Interviewer: The target is Ubiquitin-like protein 3: FLCYVPFDINLRLILVSGKTKEFFFSPNDSAADIAKHVYDNWPMDWEEEQVSSPNILRLIYQGRFLHGNVTLGALKLPLGKTTVMHLVARETLPEPNSQGNHYSFSL

The starting nanobody, numbered sequentially rather than by an antibody scheme, is: QLQLVESGGGLVQAGGSLRLSCTASGSAELMGWFRQGPGKEREFVAYIFVDSGGTYYADSVKGRFTISRDNAKNTLYLQMNSLKSEDTAVYYCAAVPPTDPDGNWVWGKGTRVTVSS

A model of the two together, with the target as the first chain:
Amino acid sequence: FLCYVPFDINLRLILVSGKTKEFFFSPNDSAADIAKHVYDNWPMDWEEEQVSSPNILRLIYQGRFLHGNVTLGALKLPLGKTTVMHLVARETLPEPNSQGNHYSFSL
Amino acid sequence: QLQLVESGGGLVQAGGSLRLSCTASGSAELMGWFRQGPGKEREFVAYIFVDSGGTYYADSVKGRFTISRDNAKNTLYLQMNSLKSEDTAVYYCAAVPPTDPDGNWVWGKGTRVTVSS
Repeated sequence: FLCYVPFDINLRLILVSGKTKEFFFSPNDSAADIAKHVYDNWPMDWEEEQVSSPNILRLIYQGRFLHGNVTLGALKLPLGKTTVMHLVARETLPEPNSQGNHYSFSL
Repeated sequence: QLQLVESGGGLVQAGGSLRLSCTASGSAELMGWFRQGPGKEREFVAYIFVDSGGTYYADSVKGRFTISRDNAKNTLYLQMNSLKSEDTAVYYCAAVPPTDPDGNWVWGKGTRVTVSS
């Protein structure tokens, strides 16, 4: 058992509608983990934006979609500061098959 | 496939206004503007979801810039008001095709905006 001093990374997640909420994560949390957590803990005031599955949720950071396996630690975020990301649904895009070892968001 | 052509850049005095345009040759799910200032990384400015019309702005431009779209012309606009010298940059139109499974942006060539004092 390694004793790891936890850092909370404060994310302000913004929906397409403009609604926001802050969540706390660790550097080891991936974009997919974040999407799953928010889906499972969907805020009450976001009911109009409810989605059918966590697999369609994508994070945008600095204008770029994050691949699902990217961790917050890999982004080198400033510690102790709130980081803004968008949480968007891509319900209309079919899941791609693996091509040239490219890993899709759903896996 | 999807091509983007920006126009409307130019020289403008601080406090002034400028409107950028971007015509798209195909379908997009998300359209937006990015900018790259001298010696800086390309940064997000604003985007709009084509179907819902939902918009989002970087904090540095919120309240001064307005993104909009004319569906009939497949044209994206950026109205820039109260311009500051720090807004000097090459502005890029960008769009995400609905068929791109990874959500990659397609980029225009850029249009230069220079804000002088």

Designer: Every structure and outcome here is predicted, not measured.

Interviewer: How does Tyr56Ala/Pro98Ser/Asp102Gly in the binder fare?

Designer: It ranks lower than the start, which remains the parent, our running best. Neither docks convincingly, so contacts cannot explain the difference.

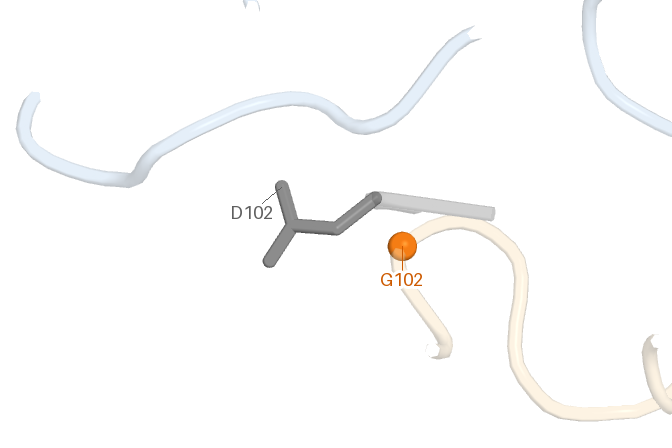
Asp102Gly, with the parent overlaid on the new pose: old side chain gray, new orange, and no target residue (blue elsewhere) near enough to draw. Here and below, any dashes link polar atoms that lie close in one sampled model; some don't hold up in repeat predictions, and the text doesn't count them.

Interviewer: What about Val96Ile/Pro98Glu/Pro101Glu?

Designer: Predicted binding is weaker. Again there is no reliable pose, and no single substitution can be blamed.

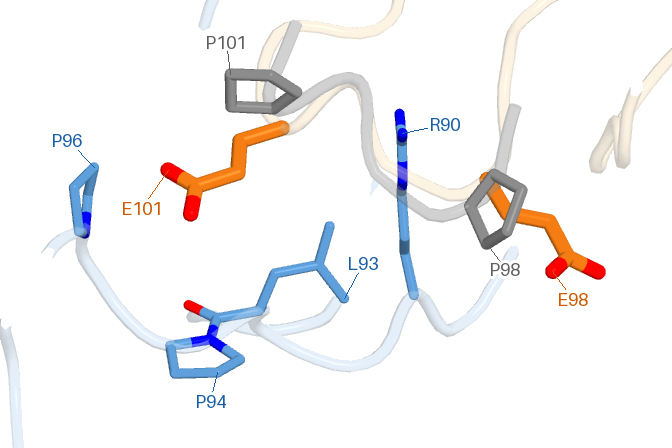
Pro98Glu and Pro101Glu, with target Arg90, Leu93, Pro94 and Pro96.

Interviewer: And Pro101Glu alone?

Designer: That also ranks lower. Losing proline may loosen the loop, but the placement is too uncertain to tell.

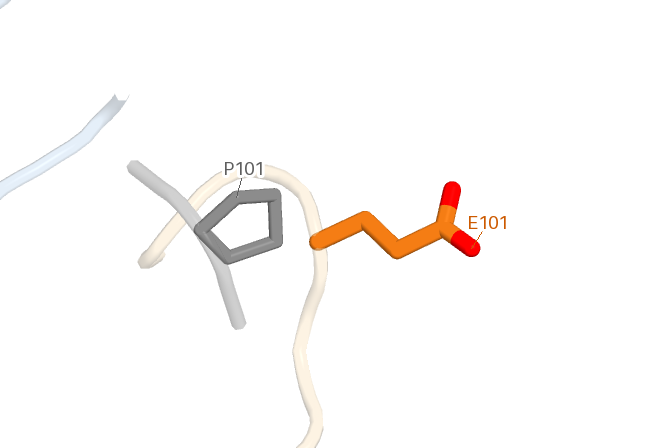
Pro101Glu, with the parent overlaid on the new pose and no target residue nearby.

Interviewer: What does Tyr47Arg do?

Designer: It is predicted to be deleterious. A flexible, charged side chain replaces an aromatic one, with no trustworthy contacts to interpret.

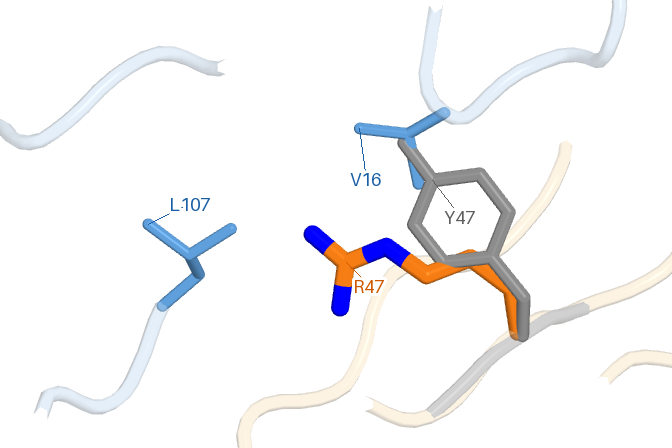
Tyr47Arg, with target Val16 and Leu107 and the parent overlaid on the new pose.

Interviewer: And Gly103Tyr?

Designer: This design ranks higher and becomes the parent. The binder now takes a well-defined pose, with its new tyrosine against target Arg58, Phe65 and Arg90. A ring can lie against both phenylalanine and the flat ends of arginines, so it probably supplies an anchor that glycine cannot.

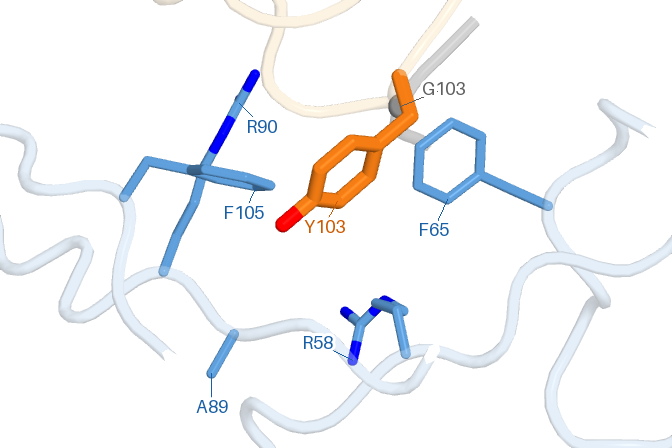
Gly103Tyr, with target Arg58, Phe65 and Arg90.

Interviewer: How about Glu29Asp/Tyr103Thr/Trp105Leu?

Designer: Predicted binding is far weaker, and the pose becomes uncertain. In the parent, Glu29 forms a salt bridge with target Arg90, and Trp105 hydrogen-bonds to the backbone of target Gly63. Aspartate has less reach, leucine's side chain cannot donate that bond, and threonine lacks the ring at 103. Any of these could matter.

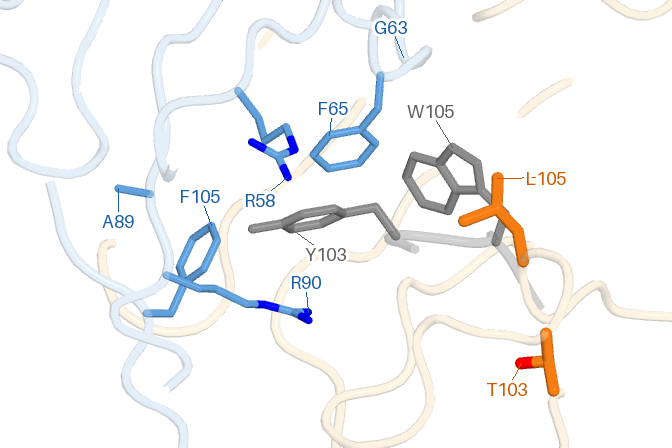
Tyr103Thr and Trp105Leu overlaid on the parent's pose, with target Arg58, Gly63, Phe65 and Arg90.

Interviewer: What happens with Gly54Thr?

Designer: It is far superior by the score and is carried forward. Glycine makes no consistent contact, whereas threonine hydrogen-bonds to the backbone of Val16, in a target loop. Binder Ser52 loses its packing against that valine, but the new bond, perhaps with a stiffer binder loop, seems to outweigh this.

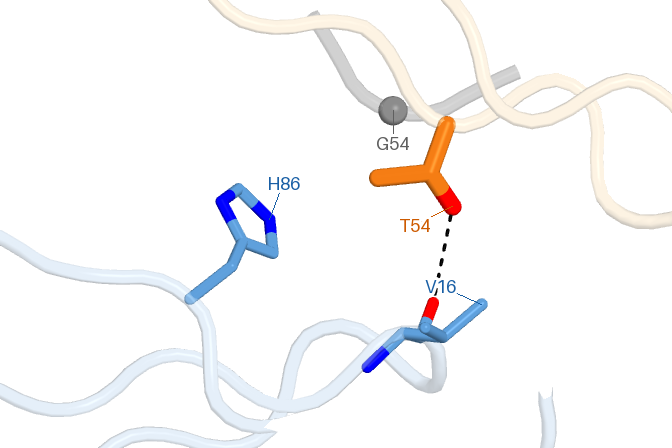
Gly54Thr, with target Val16 and His86.

Interviewer: And Asp51Lys/Asp100Ser/Tyr103Gly?

Designer: That ranks far lower. Binder Tyr103 rests against target Arg58, Phe65, Arg90 and Phe105, while glycine only grazes Phe65 and Arg90. The binder shifts, and its Trp105 moves from target Phe65 to Gly63. Binder Ser100 retains the backbone hydrogen bond to target Arg90. The missing ring is a likely cause, though it is not isolated here.

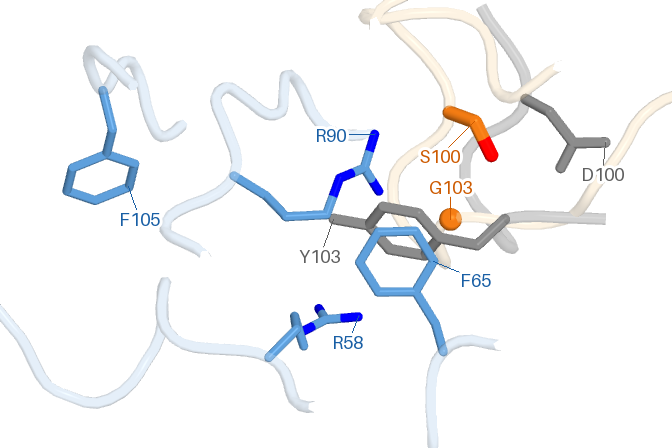
Tyr103Gly and Asp100Ser, with target Arg58, Phe65, Arg90 and Phe105.

Interviewer: What about Asp51Lys by itself?

Designer: It is inferior by the score, though less so than the triple substitution. Aspartate only brushes target Ser104 and lysine finds no lasting partner, so contacts explain little.

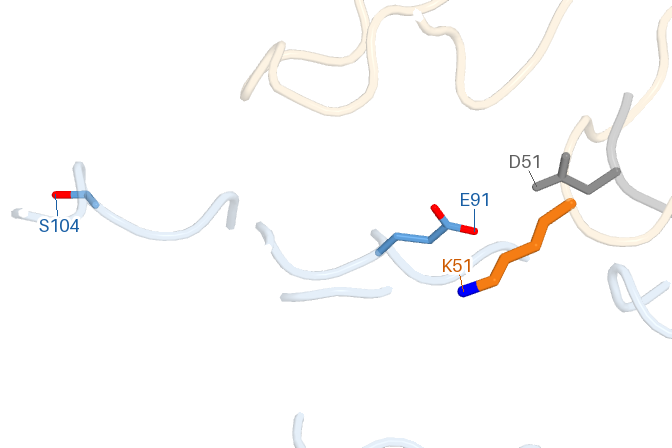
Asp51Lys, with target Glu91 and Ser104.

Interviewer: How does Tyr47Thr fare?

Designer: It is predicted to be strongly deleterious, with no dependable pose. The parent's tyrosine lies against target Ile60, Gly63 and His86 and hydrogen-bonds to the histidine. Threonine has a hydroxyl too, but is probably too short to cover that surface.

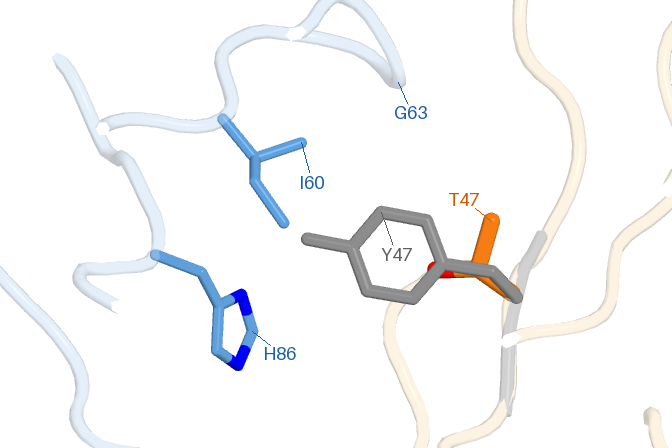
Tyr47Thr overlaid on the parent's pose, with target Ile60, Gly63 and His86.

Interviewer: And Leu30Glu/Phe49Tyr/Pro98Trp?

Designer: This design ranks far lower and cannot be placed reliably. In the parent, Leu30 meets target Phe65, Phe49 sits among target Val16, His86, Val88 and Phe105, and Pro98 makes only glancing contact. A charge or hydroxyl may be costly on that largely nonpolar surface, or tryptophan may disturb the binder's loop.

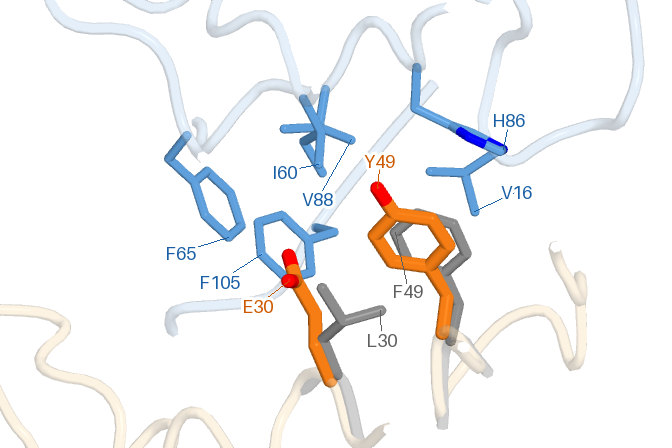
Leu30Glu and Phe49Tyr overlaid on the parent's pose, with target Val16, Phe65, His86, Val88 and Phe105.

Interviewer: What does Glu29Arg do?

Designer: Predicted binding is much weaker, and the docking is unsettled. Glutamate pairs with target Arg90 and leans on target Phe105. Reversing its charge plausibly turns attraction to that arginine into repulsion.

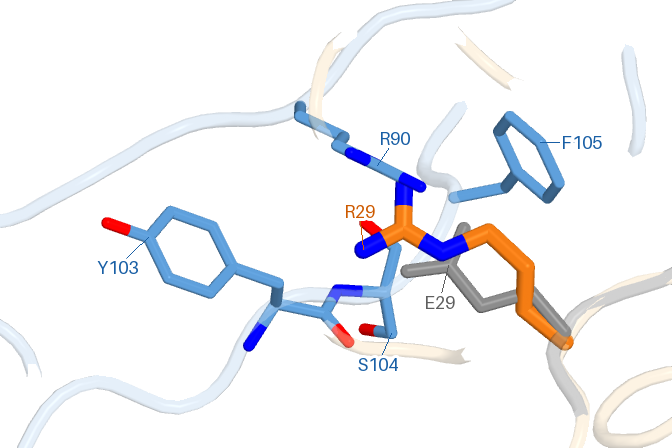
Glu29Arg overlaid on the parent's pose, with target Arg90, Tyr103, Ser104 and Phe105.

Interviewer: And Glu29Leu/Asp100Glu/Tyr103Trp?

Designer: The combination is predicted to be beneficial and becomes the parent. Leu29 gives up the salt bridge but nestles against target Arg90, Tyr103, Ser104 and Phe105. Binder Trp103 keeps the tyrosine's partners and adds target Val88, while Glu100 preserves the backbone bond to Arg90. The target's own Tyr103 also gains a backbone-to-backbone hydrogen bond with binder Pro98 and packing from binder Pro101. Broader nonpolar contact may repay the lost charge pair, but the credit belongs to the set.

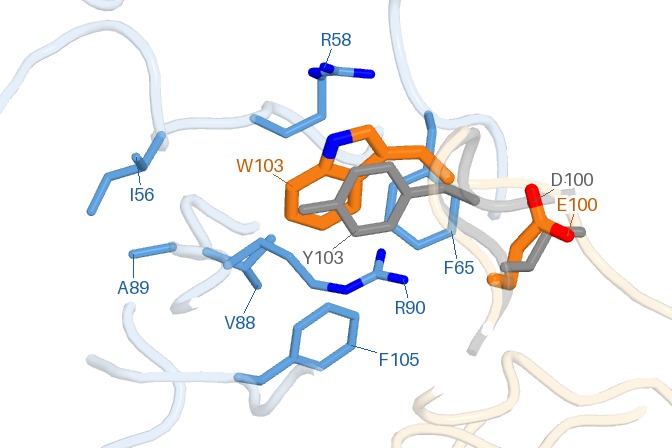
Tyr103Trp and Asp100Glu, with target Arg58, Phe65, Val88, Arg90 and Phe105.

Interviewer: How about Leu29Phe/Ser52Asp/Pro98Asn?

Designer: It is far inferior by the score, with no credible pose. The parent's Pro98 rests on target His102 while bonding to target Tyr103, and asparagine may relax that backbone geometry. Phenylalanine could crowd leucine's site, and aspartate adds charge where Ser52 skims target Val16. Their effects cannot be separated.

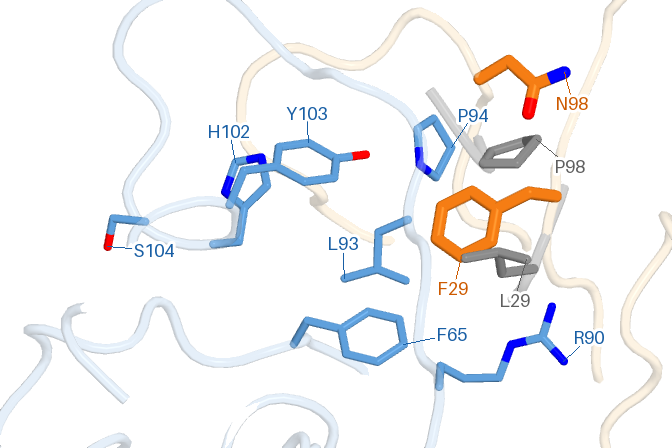
Leu29Phe and Pro98Asn, with target Arg90, His102, Tyr103 and Ser104.

Interviewer: What happens with Tyr47His/Phe49His/Trp103Gln?

Designer: Predicted binding is far weaker, and the binder has no clear placement. These aromatics normally cover target strand residues including Ile60, His86, Val88 and Phe105. Smaller, more polar replacements probably suit that face poorly.

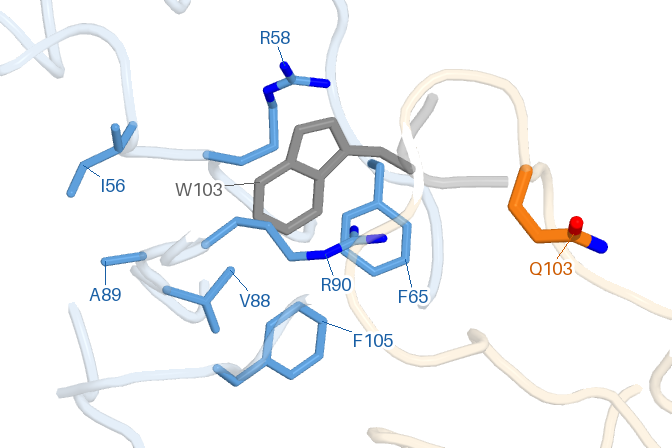
Trp103Gln overlaid on the parent's pose, with target Arg58, Phe65, Val88, Arg90 and Phe105.

Interviewer: And Trp103Tyr alone?

Designer: It ranks far lower. Tyrosine still meets target Arg58, Phe65 and Arg90 but loses Val88 and Phe105. Binder Pro101 also loses its packing against target Tyr103, although binder Thr54 gains some against Val16. Tyrosine outranks glycine in the earlier setting, but here tryptophan's larger ring system appears to fill the site much better.

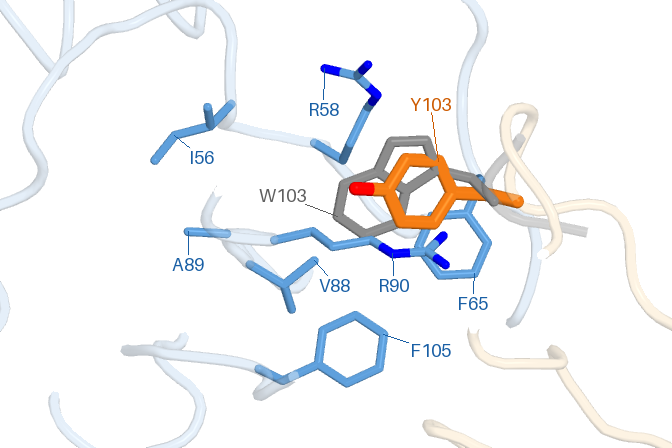
Trp103Tyr, with target Arg58, Phe65, Val88, Arg90 and Phe105.

Interviewer: What about Tyr47His alone?

Designer: That is predicted to be deleterious. Histidine stays against target His86 but loses the hydrogen bond and the contacts with Ile60 and Gly63. Binder Phe49 picks up target Ile60, and the backbone of binder Pro101 bonds to target Arg90, apparently without making up the loss. A smaller ring seems to do part of tyrosine's job, since the pose survives here and does not with threonine.

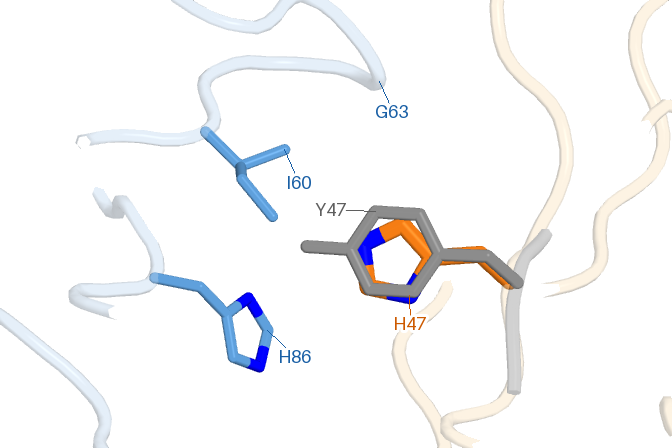
Tyr47His, with target Ile60, Gly63 and His86.

Interviewer: Which design ranks highest overall?

Designer: The one carrying Glu29Leu/Gly54Thr/Asp100Glu/Gly103Trp. It ranks far higher than the start and has a confidently predicted interface. Its sequence is: QLQLVESGGGLVQAGGSLRLSCTASGSALLMGWFRQGPGKEREFVAYIFVDSGTTYYADSVKGRFTISRDNAKNTLYLQMNSLKSEDTAVYYCAAVPPTEPDWNWVWGKGTRVTVSS

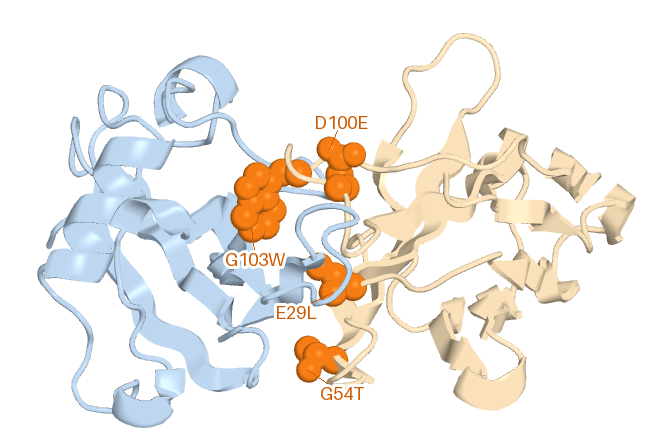
The final complex, with the target pale blue, the binder pale orange and side chains that differ from the start as orange spheres.

Interviewer: So what does this target want from a binder?

Designer: The predictions favor aromatic and nonpolar cover over its strands and neighboring loops, with hydrogen bonds to its backbone. Single substitutions give the clearest support for tryptophan at binder position 103, against target Arg58, Phe65, Val88, Arg90 and Phe105; tyrosine at 47, spanning target Ile60, Gly63 and His86; and threonine at 54, bonding to target Val16.

Contacts and grouped substitutions suggest, less firmly, keeping binder Leu29, Leu30, Phe49 and Trp105 for packing, and Pro98 for its backbone pairing with target Tyr103. Binder position 100 bonds through its backbone with each side chain tried.

The predictions disfavor smaller side chains at binder positions 47 and 103, arginine at 29 beside target Arg90, and lysine at 51. Adding polarity at 30 or 49 is probably also best avoided.